Engineer: The target is a DUF6756 family protein from a Pelagibius species, possibly just one domain of it.

Target: MNTDLLANLRATVETLPAVKELESAKAQALVDNIAQKYVRDRGCIWWWENLAVAARTIDYGDSGAFGTIVKLTGPNPVVSLIVSDDEPEPWPVFKGPLSDVLHVVGEQWFFEYLLVDETENWCIFDTHHNRLVIAGDL

Starting minibinder, 67 residues: QLNVAALLALAKSPEDAFLILAIIIEHRAEQRFEDEAEDDEDGGRTPRARRKQQLRQRERRIRRQAQ

Here is the predicted structure of the unmutated complex.
């Protein structure tokens, strides 16, 4: 795990009372559920190219990732932010309203992450290719 | 400068307000690391765009090693 990224994420989250970092066991359980439901080869670096289900890709180019995400999800659902960062597991997980989660992401240099529905019915990967990859019921 | 209150006053619905807020957040993110940018070497790219290019270069190296 990139220790500078994690420290900066935590510092930002401390300023946002509605965002919580999940305990390691709960974070692992969530990531396990997503891998089981959506991912064919969990051992790969980029889960978004190894999905076991149909996926939609949106090239957001100059339009920006955040506006595109909001158009997909509608107003301000609670989501989990999984910090994959092109790193092997385990991954930290933060949970809160999408607006606060996007604030957390926006305070950092770019890193790869995925957003997960509160009931695990969809996920959105933001990629270093200026594309979102979407799986599930969204 | 970006006038957040004026932009939000243009929102016709909660969906519009949330979208405008998301755009503002990302706009600020693109500018936040600007003082770390060096001279003409960067070609005017934002720090976030530069990071994505670095990650694409890393990806190419990984894929070559895996062939």
């Amino acid at each position: 795990m990139n220790t500078d990224l994690l420290a900066n994420l935590r510092a930002t989250v401390e300023t946002l009372p509605a965002v919580k970092e999940l305990e390691s066991a709960k974070a692992q359980a969530l990531v396990d559920n997503i891998a089981q439901k959506y991912v064919r080869d969990r051992g790969c670096i980029w889960w978004w190219e190894n999905l076991a289900v149909a996926a939609r890709t949106i090239d957001y180019g100059d339009s920006g990732a955040f506006g595109t995400i909001v158009k997909l999800t509608g107003p301000n659902p609670v989501v989990s932010l999984i910090v994959s960062d092109d790193e092997p597991e385990p991954w930290p997980v933060f949970k809160g309203p999408l607006s606060d989660v996007l604030h957390v992401v926006g305070e950092q240099w770019f890193f790869e992450y995925l957003l997960v529905d509160e009931t695990e019915n969809w996920c959105i990967f933001d990629t270093h290719h200026n594309r979102l990859v979407i799986a599930g019921d969204l | 400068q970006l006038n957040v209150a004026a932009l939000l006053a243009l929102a016709k619905s909660p969906e519009d307000a949330f979208l405008i807020l998301a755009i503002i957040i990302e706009h600020r993110a693109e500018q936040r690391f600007e003082d770390e940018a060096e001279d003409d070497e960067d070609g005017g790219r934002t720090p976030r765009a530069r990071r994505k290019q670095q990650l694409r270069q890393r990806e190419r190296r990984i894929r070559r090693q895996a062939q």

Where does the binder sit?

Analyst: Its helix 2 lies against the target's helices around Phe66 and Val70, reaching the Pro75 loop. Its helix 3 runs along target loops bearing Trp46, Phe110, His128 and His129. Nothing here is measured: the structures and all effects on binding are computed. Each variant is compared with the parent, the best design so far.

Engineer: The binder's Glu59, in helix 3, rests on target Trp46 and hydrogen-bonds to His128 and His129. What does p.Glu59Ile do?

Analyst: It is expected to hurt, so Glu59 stays. The variant has no reliable pose, probably because isoleucine cannot hydrogen-bond to the histidines.

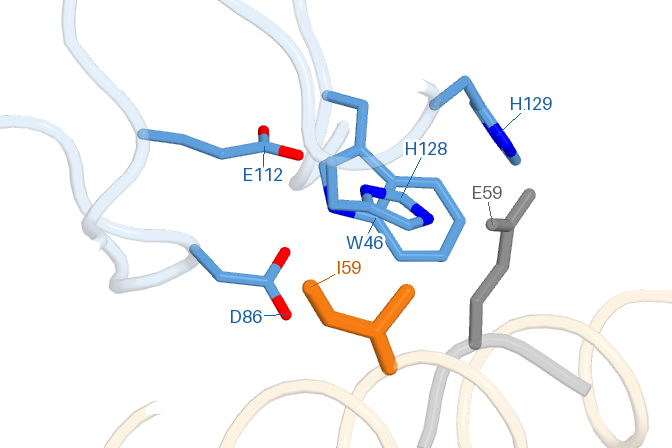
p.Glu59Ile near target Trp46, His128 and His129, with the old side chain gray, the new one orange and target residues blue. Dashes in these pictures mark polar contacts in a single prediction; some don't hold up in repeat predictions, and the text doesn't count them.

Engineer: Phe33, in the binder's loop, touches target Glu107, Gln108 and Trp109. How about p.Phe33Leu?

Analyst: The predicted effect is neutral, and the parent stands. Leucine loses Glu107 but keeps Gln108 and Trp109, so an aromatic ring seems unnecessary.

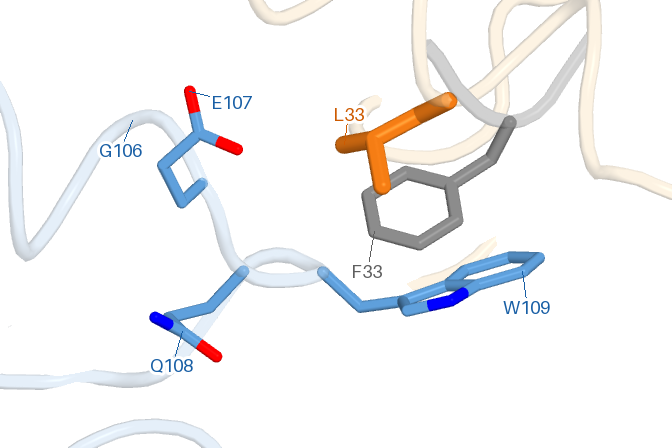
p.Phe33Leu beside target Glu107, Gln108 and Trp109.

Engineer: Ala22, in helix 2, sits against target Phe66 and Val70. What happens with p.Ala22Phe?

Analyst: The calculation disfavors it, and alanine remains. No dependable complex emerges. The helices probably approach too closely here to admit a ring.

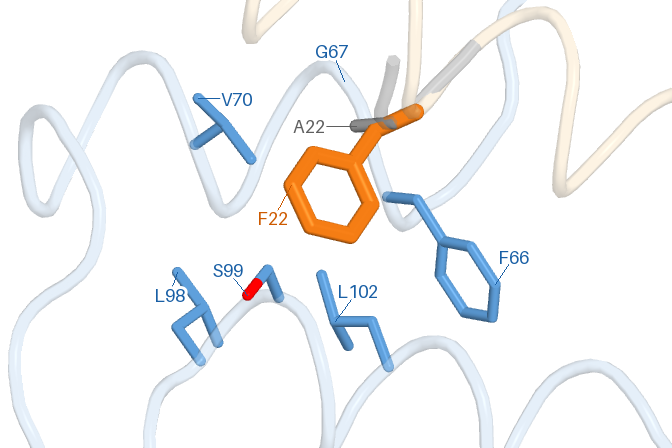
p.Ala22Phe with target Phe66, Val70 and Leu102.

Engineer: The binder's loop residue Arg32 lies against target Glu107 and forms a salt bridge with it. And p.Arg32Leu?

Analyst: That is expected to help, and it becomes the parent. Leucine still leans on Glu107, and binder Ile25 gains contact with target His103. An exposed salt bridge can be worth little because water competes for both charges, so nonpolar packing may serve better.

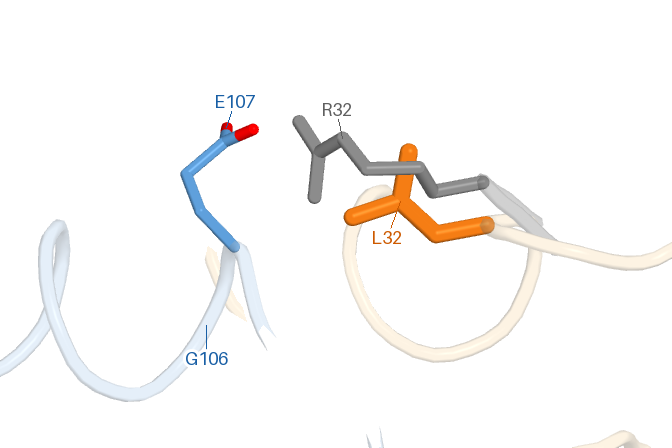
p.Arg32Leu next to target Gly106 and Glu107.

Engineer: With Leu32 now against target Glu107, what does p.Leu32Glu give?

Analyst: A strongly negative predicted effect, so leucine stays. The binder's placement becomes uncertain. Glutamate would bring a negative charge beside Glu107, and repulsion is the likely cause.

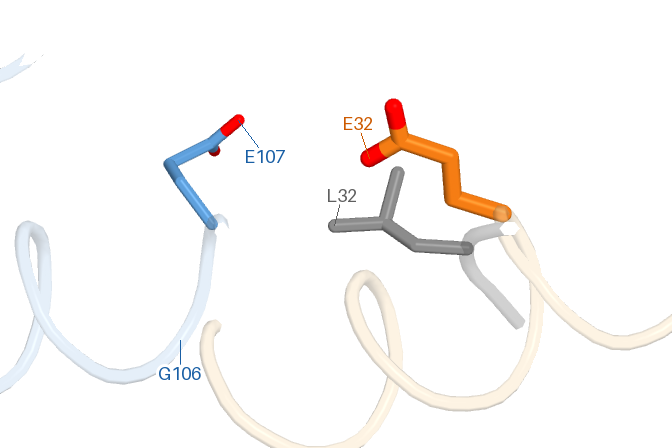
p.Leu32Glu next to target Gly106 and Glu107.

Engineer: Glu15, early in helix 2, touches target Pro75. What about p.Glu15Thr?

Analyst: The calculation is indifferent, and Glu15 is kept. Threonine only grazes Pro75, which suggests this peripheral contact contributes little.

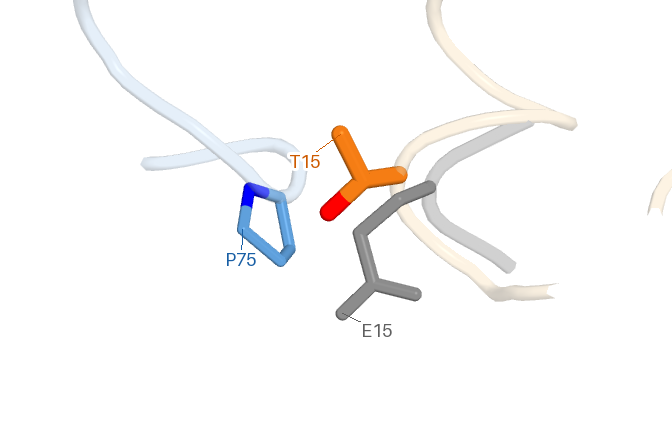
p.Glu15Thr by target Pro75.

Engineer: In the parent, Arg58 of helix 3 makes a salt bridge with target Asp86. How does p.Arg58Tyr fare?

Analyst: It is expected to hurt badly and is dropped. Tyrosine removes the charge and adds a rigid ring, but with no trustworthy pose, the contacts cannot tell us which matters.

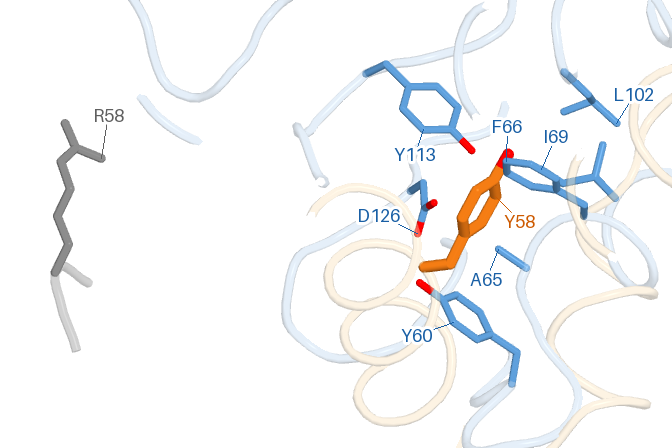
p.Arg58Tyr, with the variant laid onto the parent's pose and target Tyr60, Phe66 and Tyr113 drawn.

Engineer: Glu26, in helix 2, nestles against target Gly64 and Phe66 and hydrogen-bonds to the backbone of Ala65 and Phe66. What follows from p.Glu26Asn?

Analyst: The calculation strongly disfavors it, leaving the parent unchanged. The binder shifts, Asn26 merely brushes Glu107, and binder Phe18 loses target Val70 and Leu98. Asparagine is one carbon shorter and probably cannot reach the backbone groups that hold this helix in place.

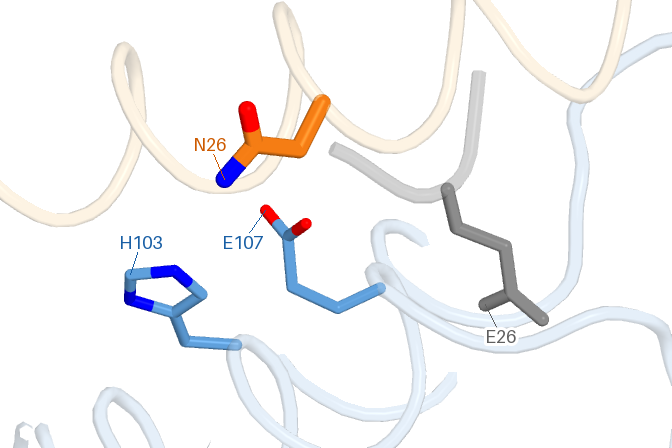
p.Glu26Asn near target His103 and Glu107, with the old binder laid onto the new pose.

Engineer: Arg28, also in helix 2, forms a salt bridge with target Glu107. What of p.Arg28Lys?

Analyst: No real change is predicted, so arginine stays. Lysine makes no lasting target contact, implying that this bridge is dispensable.

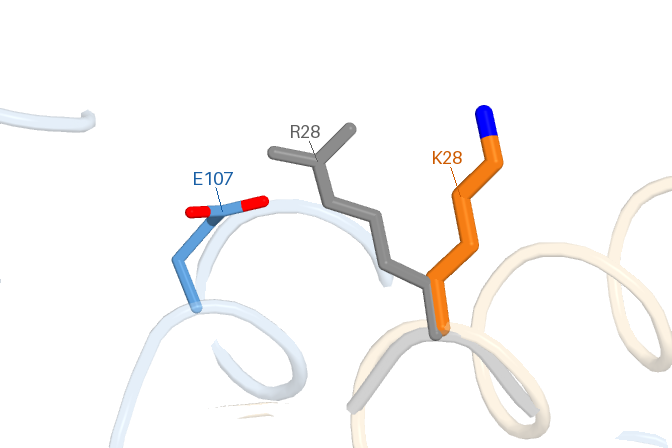
p.Arg28Lys with target Glu107.

Engineer: Arg48, in helix 3, hydrogen-bonds to the backbone of target Gln108 and lies against Phe110. Does p.Arg48Lys change anything?

Analyst: Yes, the predicted effect is sharply negative, and Arg48 is retained. No convincing pose is found. Lysine preserves the charge, so what counts is probably arginine's flat guanidinium group, which can donate hydrogen bonds while lying against a ring.

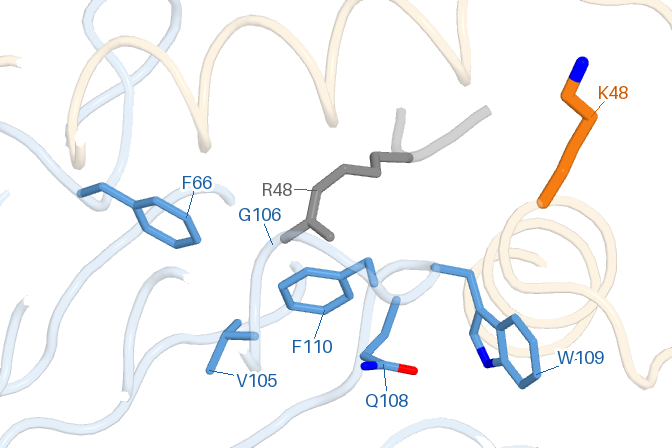
p.Arg48Lys near target Gln108, Trp109 and Phe110, with the variant laid onto the parent's pose.

Engineer: Phe18, in helix 2, contacts target Val70, Gly74, Pro75, Asn76, Leu98 and Ser99. What is the outlook for p.Phe18Met?

Analyst: It is favored by the calculation and becomes the parent. Methionine keeps those contacts except Gly74, and its flexible chain may fit this partly hydrophobic patch more comfortably. Elsewhere, binder Ala22 loses Val70, and Arg58 loses its bridge to Asp86. That bridge alone therefore seems unlikely to explain the tyrosine result.

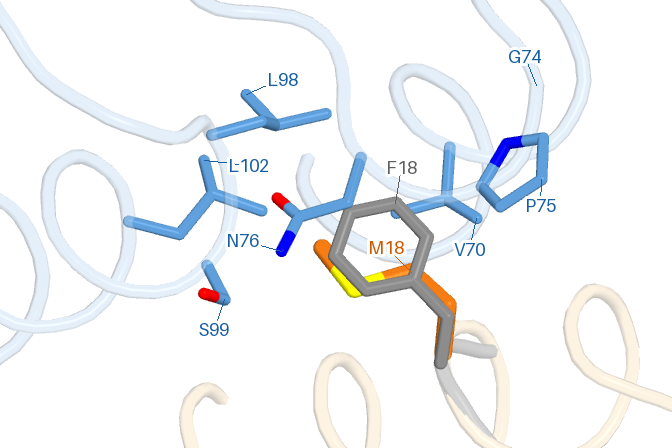
p.Phe18Met among target Val70, Pro75, Asn76, Leu98 and Ser99.

Engineer: Ala22 now touches only target Phe66. What about p.Ala22Lys?

Analyst: It is expected to hurt severely, so alanine stays. The complex cannot be modelled with confidence. Like phenylalanine, lysine probably lacks room, and it would also push a charge against a hydrophobic surface.

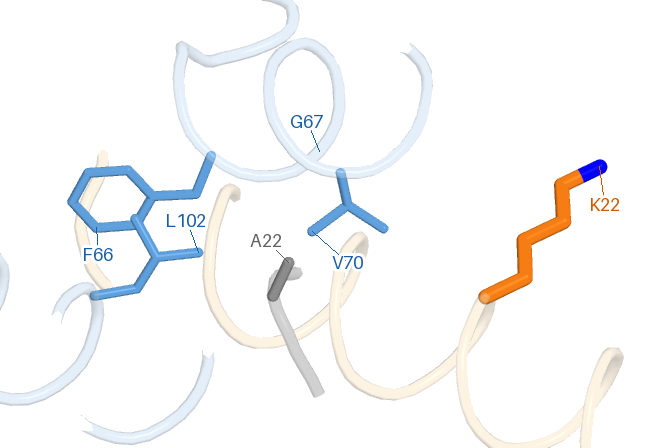
p.Ala22Lys near target Phe66 and Val70, with the variant laid onto the parent's pose.

Engineer: Back at Arg48, which meets the target's Gln108 backbone and Phe110 ring, what does p.Arg48Ile do?

Analyst: The calculation weighs heavily against it, and it is discarded. Again the pose is unreliable. Isoleucine offers hydrophobic surface but no side-chain hydrogen bond. Together with lysine, this suggests that neither greasiness nor charge alone replaces arginine.

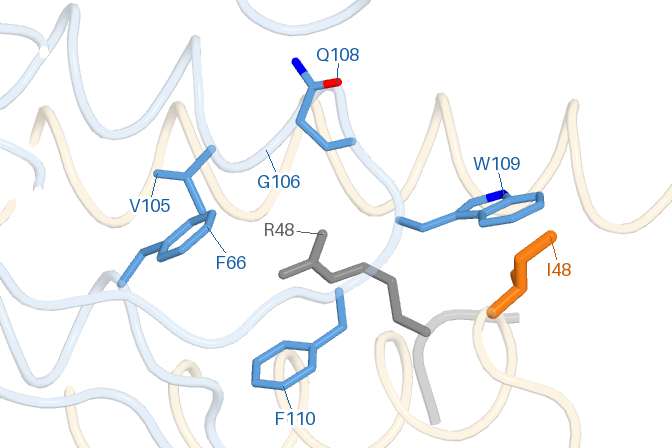
p.Arg48Ile near target Gln108, Trp109 and Phe110, with the variant laid onto the parent's pose.

Engineer: Met18 touches target Val70, Pro75, Asn76, Leu98 and Ser99. How does p.Met18Gln compare?

Analyst: The predicted effect is negative, so methionine remains. Glutamine keeps Val70, Pro75 and Asn76 but loses Leu98 and Ser99, while binder Ile25 loses target Leu102. Though similar in length, it has a polar amide that probably suits this patch poorly.

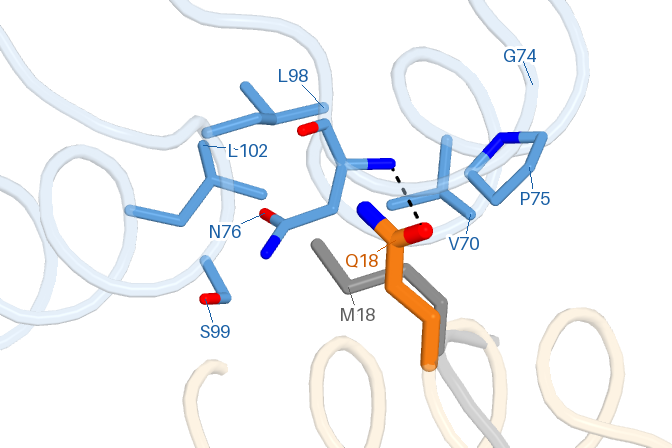
p.Met18Gln among target Val70, Pro75, Asn76 and Leu98.

Engineer: And p.Met18Ala, on that same patch?

Analyst: It is expected to make little difference, and Met18 stays. Alanine touches only Pro75, so the contacts do not explain the tie. Perhaps leaving the patch unfilled costs less than placing an amide or a stiff ring there.

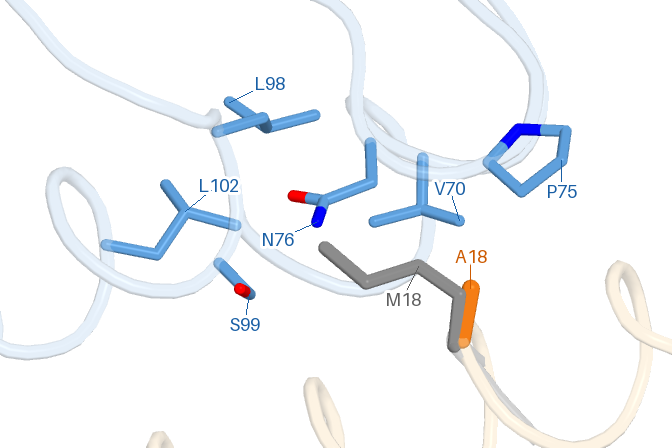
p.Met18Ala with target Val70, Pro75 and Leu98.

Engineer: Glu26 still lies by target Gly64 and bonds to the backbone of Ala65 and Phe66. What comes of p.Glu26Gln?

Analyst: The predicted effect is positive, making this the parent. Glutamine keeps the same packing and hydrogen bonds. Binder Ala22 regains Val70, while Phe33 loses Gln108. Unlike asparagine, glutamine has glutamate's reach, and being neutral it may cost less to draw out of water.

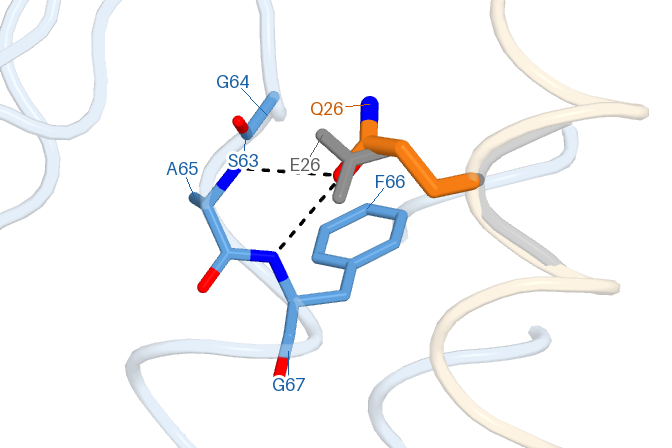
p.Glu26Gln beside target Gly64, Ala65 and Phe66.

Engineer: Gln53, in helix 3, has no persistent contact with the target. What about p.Gln53Ser?

Analyst: The prediction is essentially unchanged, as is the parent. Serine makes no steady contact either, as fits a position outside the interface.

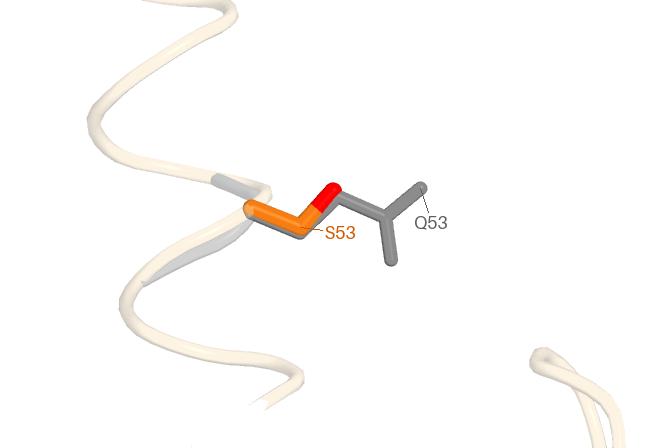
p.Gln53Ser, with no target residue close enough to be drawn.

Engineer: Ile62, further along helix 3, rests on target Ile45 and Trp46. How is p.Ile62Tyr judged?

Analyst: It is expected neither to help nor to hurt, so isoleucine stays. Tyrosine covers the same residues, while binder Arg28 gains packing against Glu107 and Phe33 regains Gln108. This spot seems open enough to accept a ring without rewarding it.

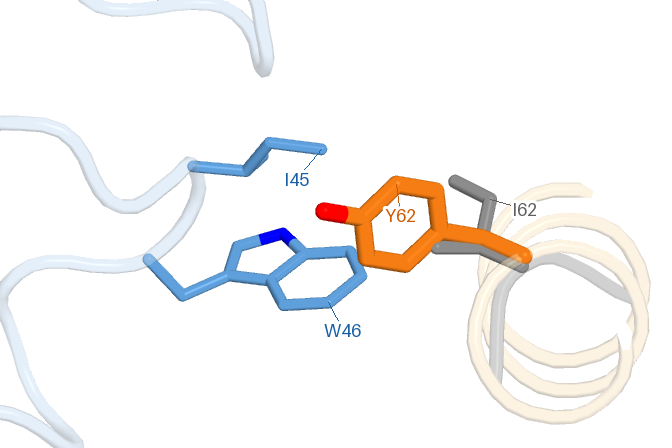
p.Ile62Tyr against target Ile45 and Trp46.

Engineer: Arg56, in helix 3, lies along target His128 and His129 and hydrogen-bonds to the His128 backbone. What does p.Arg56His do?

Analyst: It is disfavored by the calculation, and arginine is kept. His56 scarcely reaches either histidine, although binder Glu59 gains packing against His128. The shorter side chain probably cannot span the gap to the backbone.

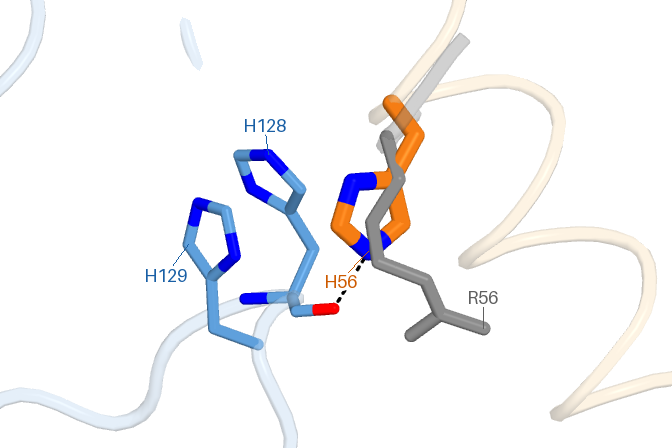
p.Arg56His facing target His128 and His129.

Engineer: Which design comes out best overall?

Analyst: The one carrying p.Phe18Met/p.Glu26Gln/p.Arg32Leu. It is predicted to bind far better than the start, with a confidently modelled interface.

Final design: QLNVAALLALAKSPEDAMLILAIIIQHRAEQLFEDEAEDDEDGGRTPRARRKQQLRQRERRIRRQAQ

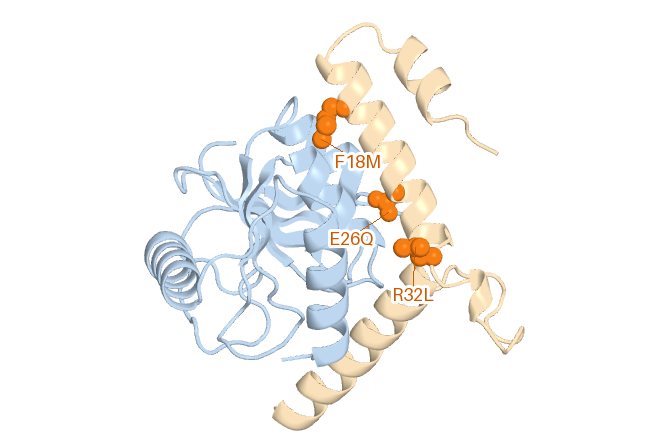
The whole final complex, with the target pale blue, the binder pale orange and side chains that differ from the start as orange spheres.

Engineer: So what does this target want from a binder?

Analyst: On binder helix 2, the predictions favor a small residue at 22 against target Phe66, and glutamine at 26, long enough to reach the Ala65 and Phe66 backbone. At 18, methionine or alanine suits the patch around Pro75, with methionine preferred to phenylalanine or glutamine. In the loop, they favor leucine at 32 beside target Glu107.

On helix 3, they favor arginine at 48 for the target's Gln108 backbone and Phe110, arginine at 56 for the His128 backbone, and glutamate at 59 for His128 and His129. Arginine also outperforms tyrosine at 58, for unclear reasons. Binder positions 15, 28, 33, 53 and 62 tolerate the substitutions tried.

The predictions argue against bulk at 22, an acid at 32, and shortening the hydrogen-bonding side chains at 26 and 56. They also warn against replacing Glu59 with a nonpolar residue, or Arg48 even with lysine.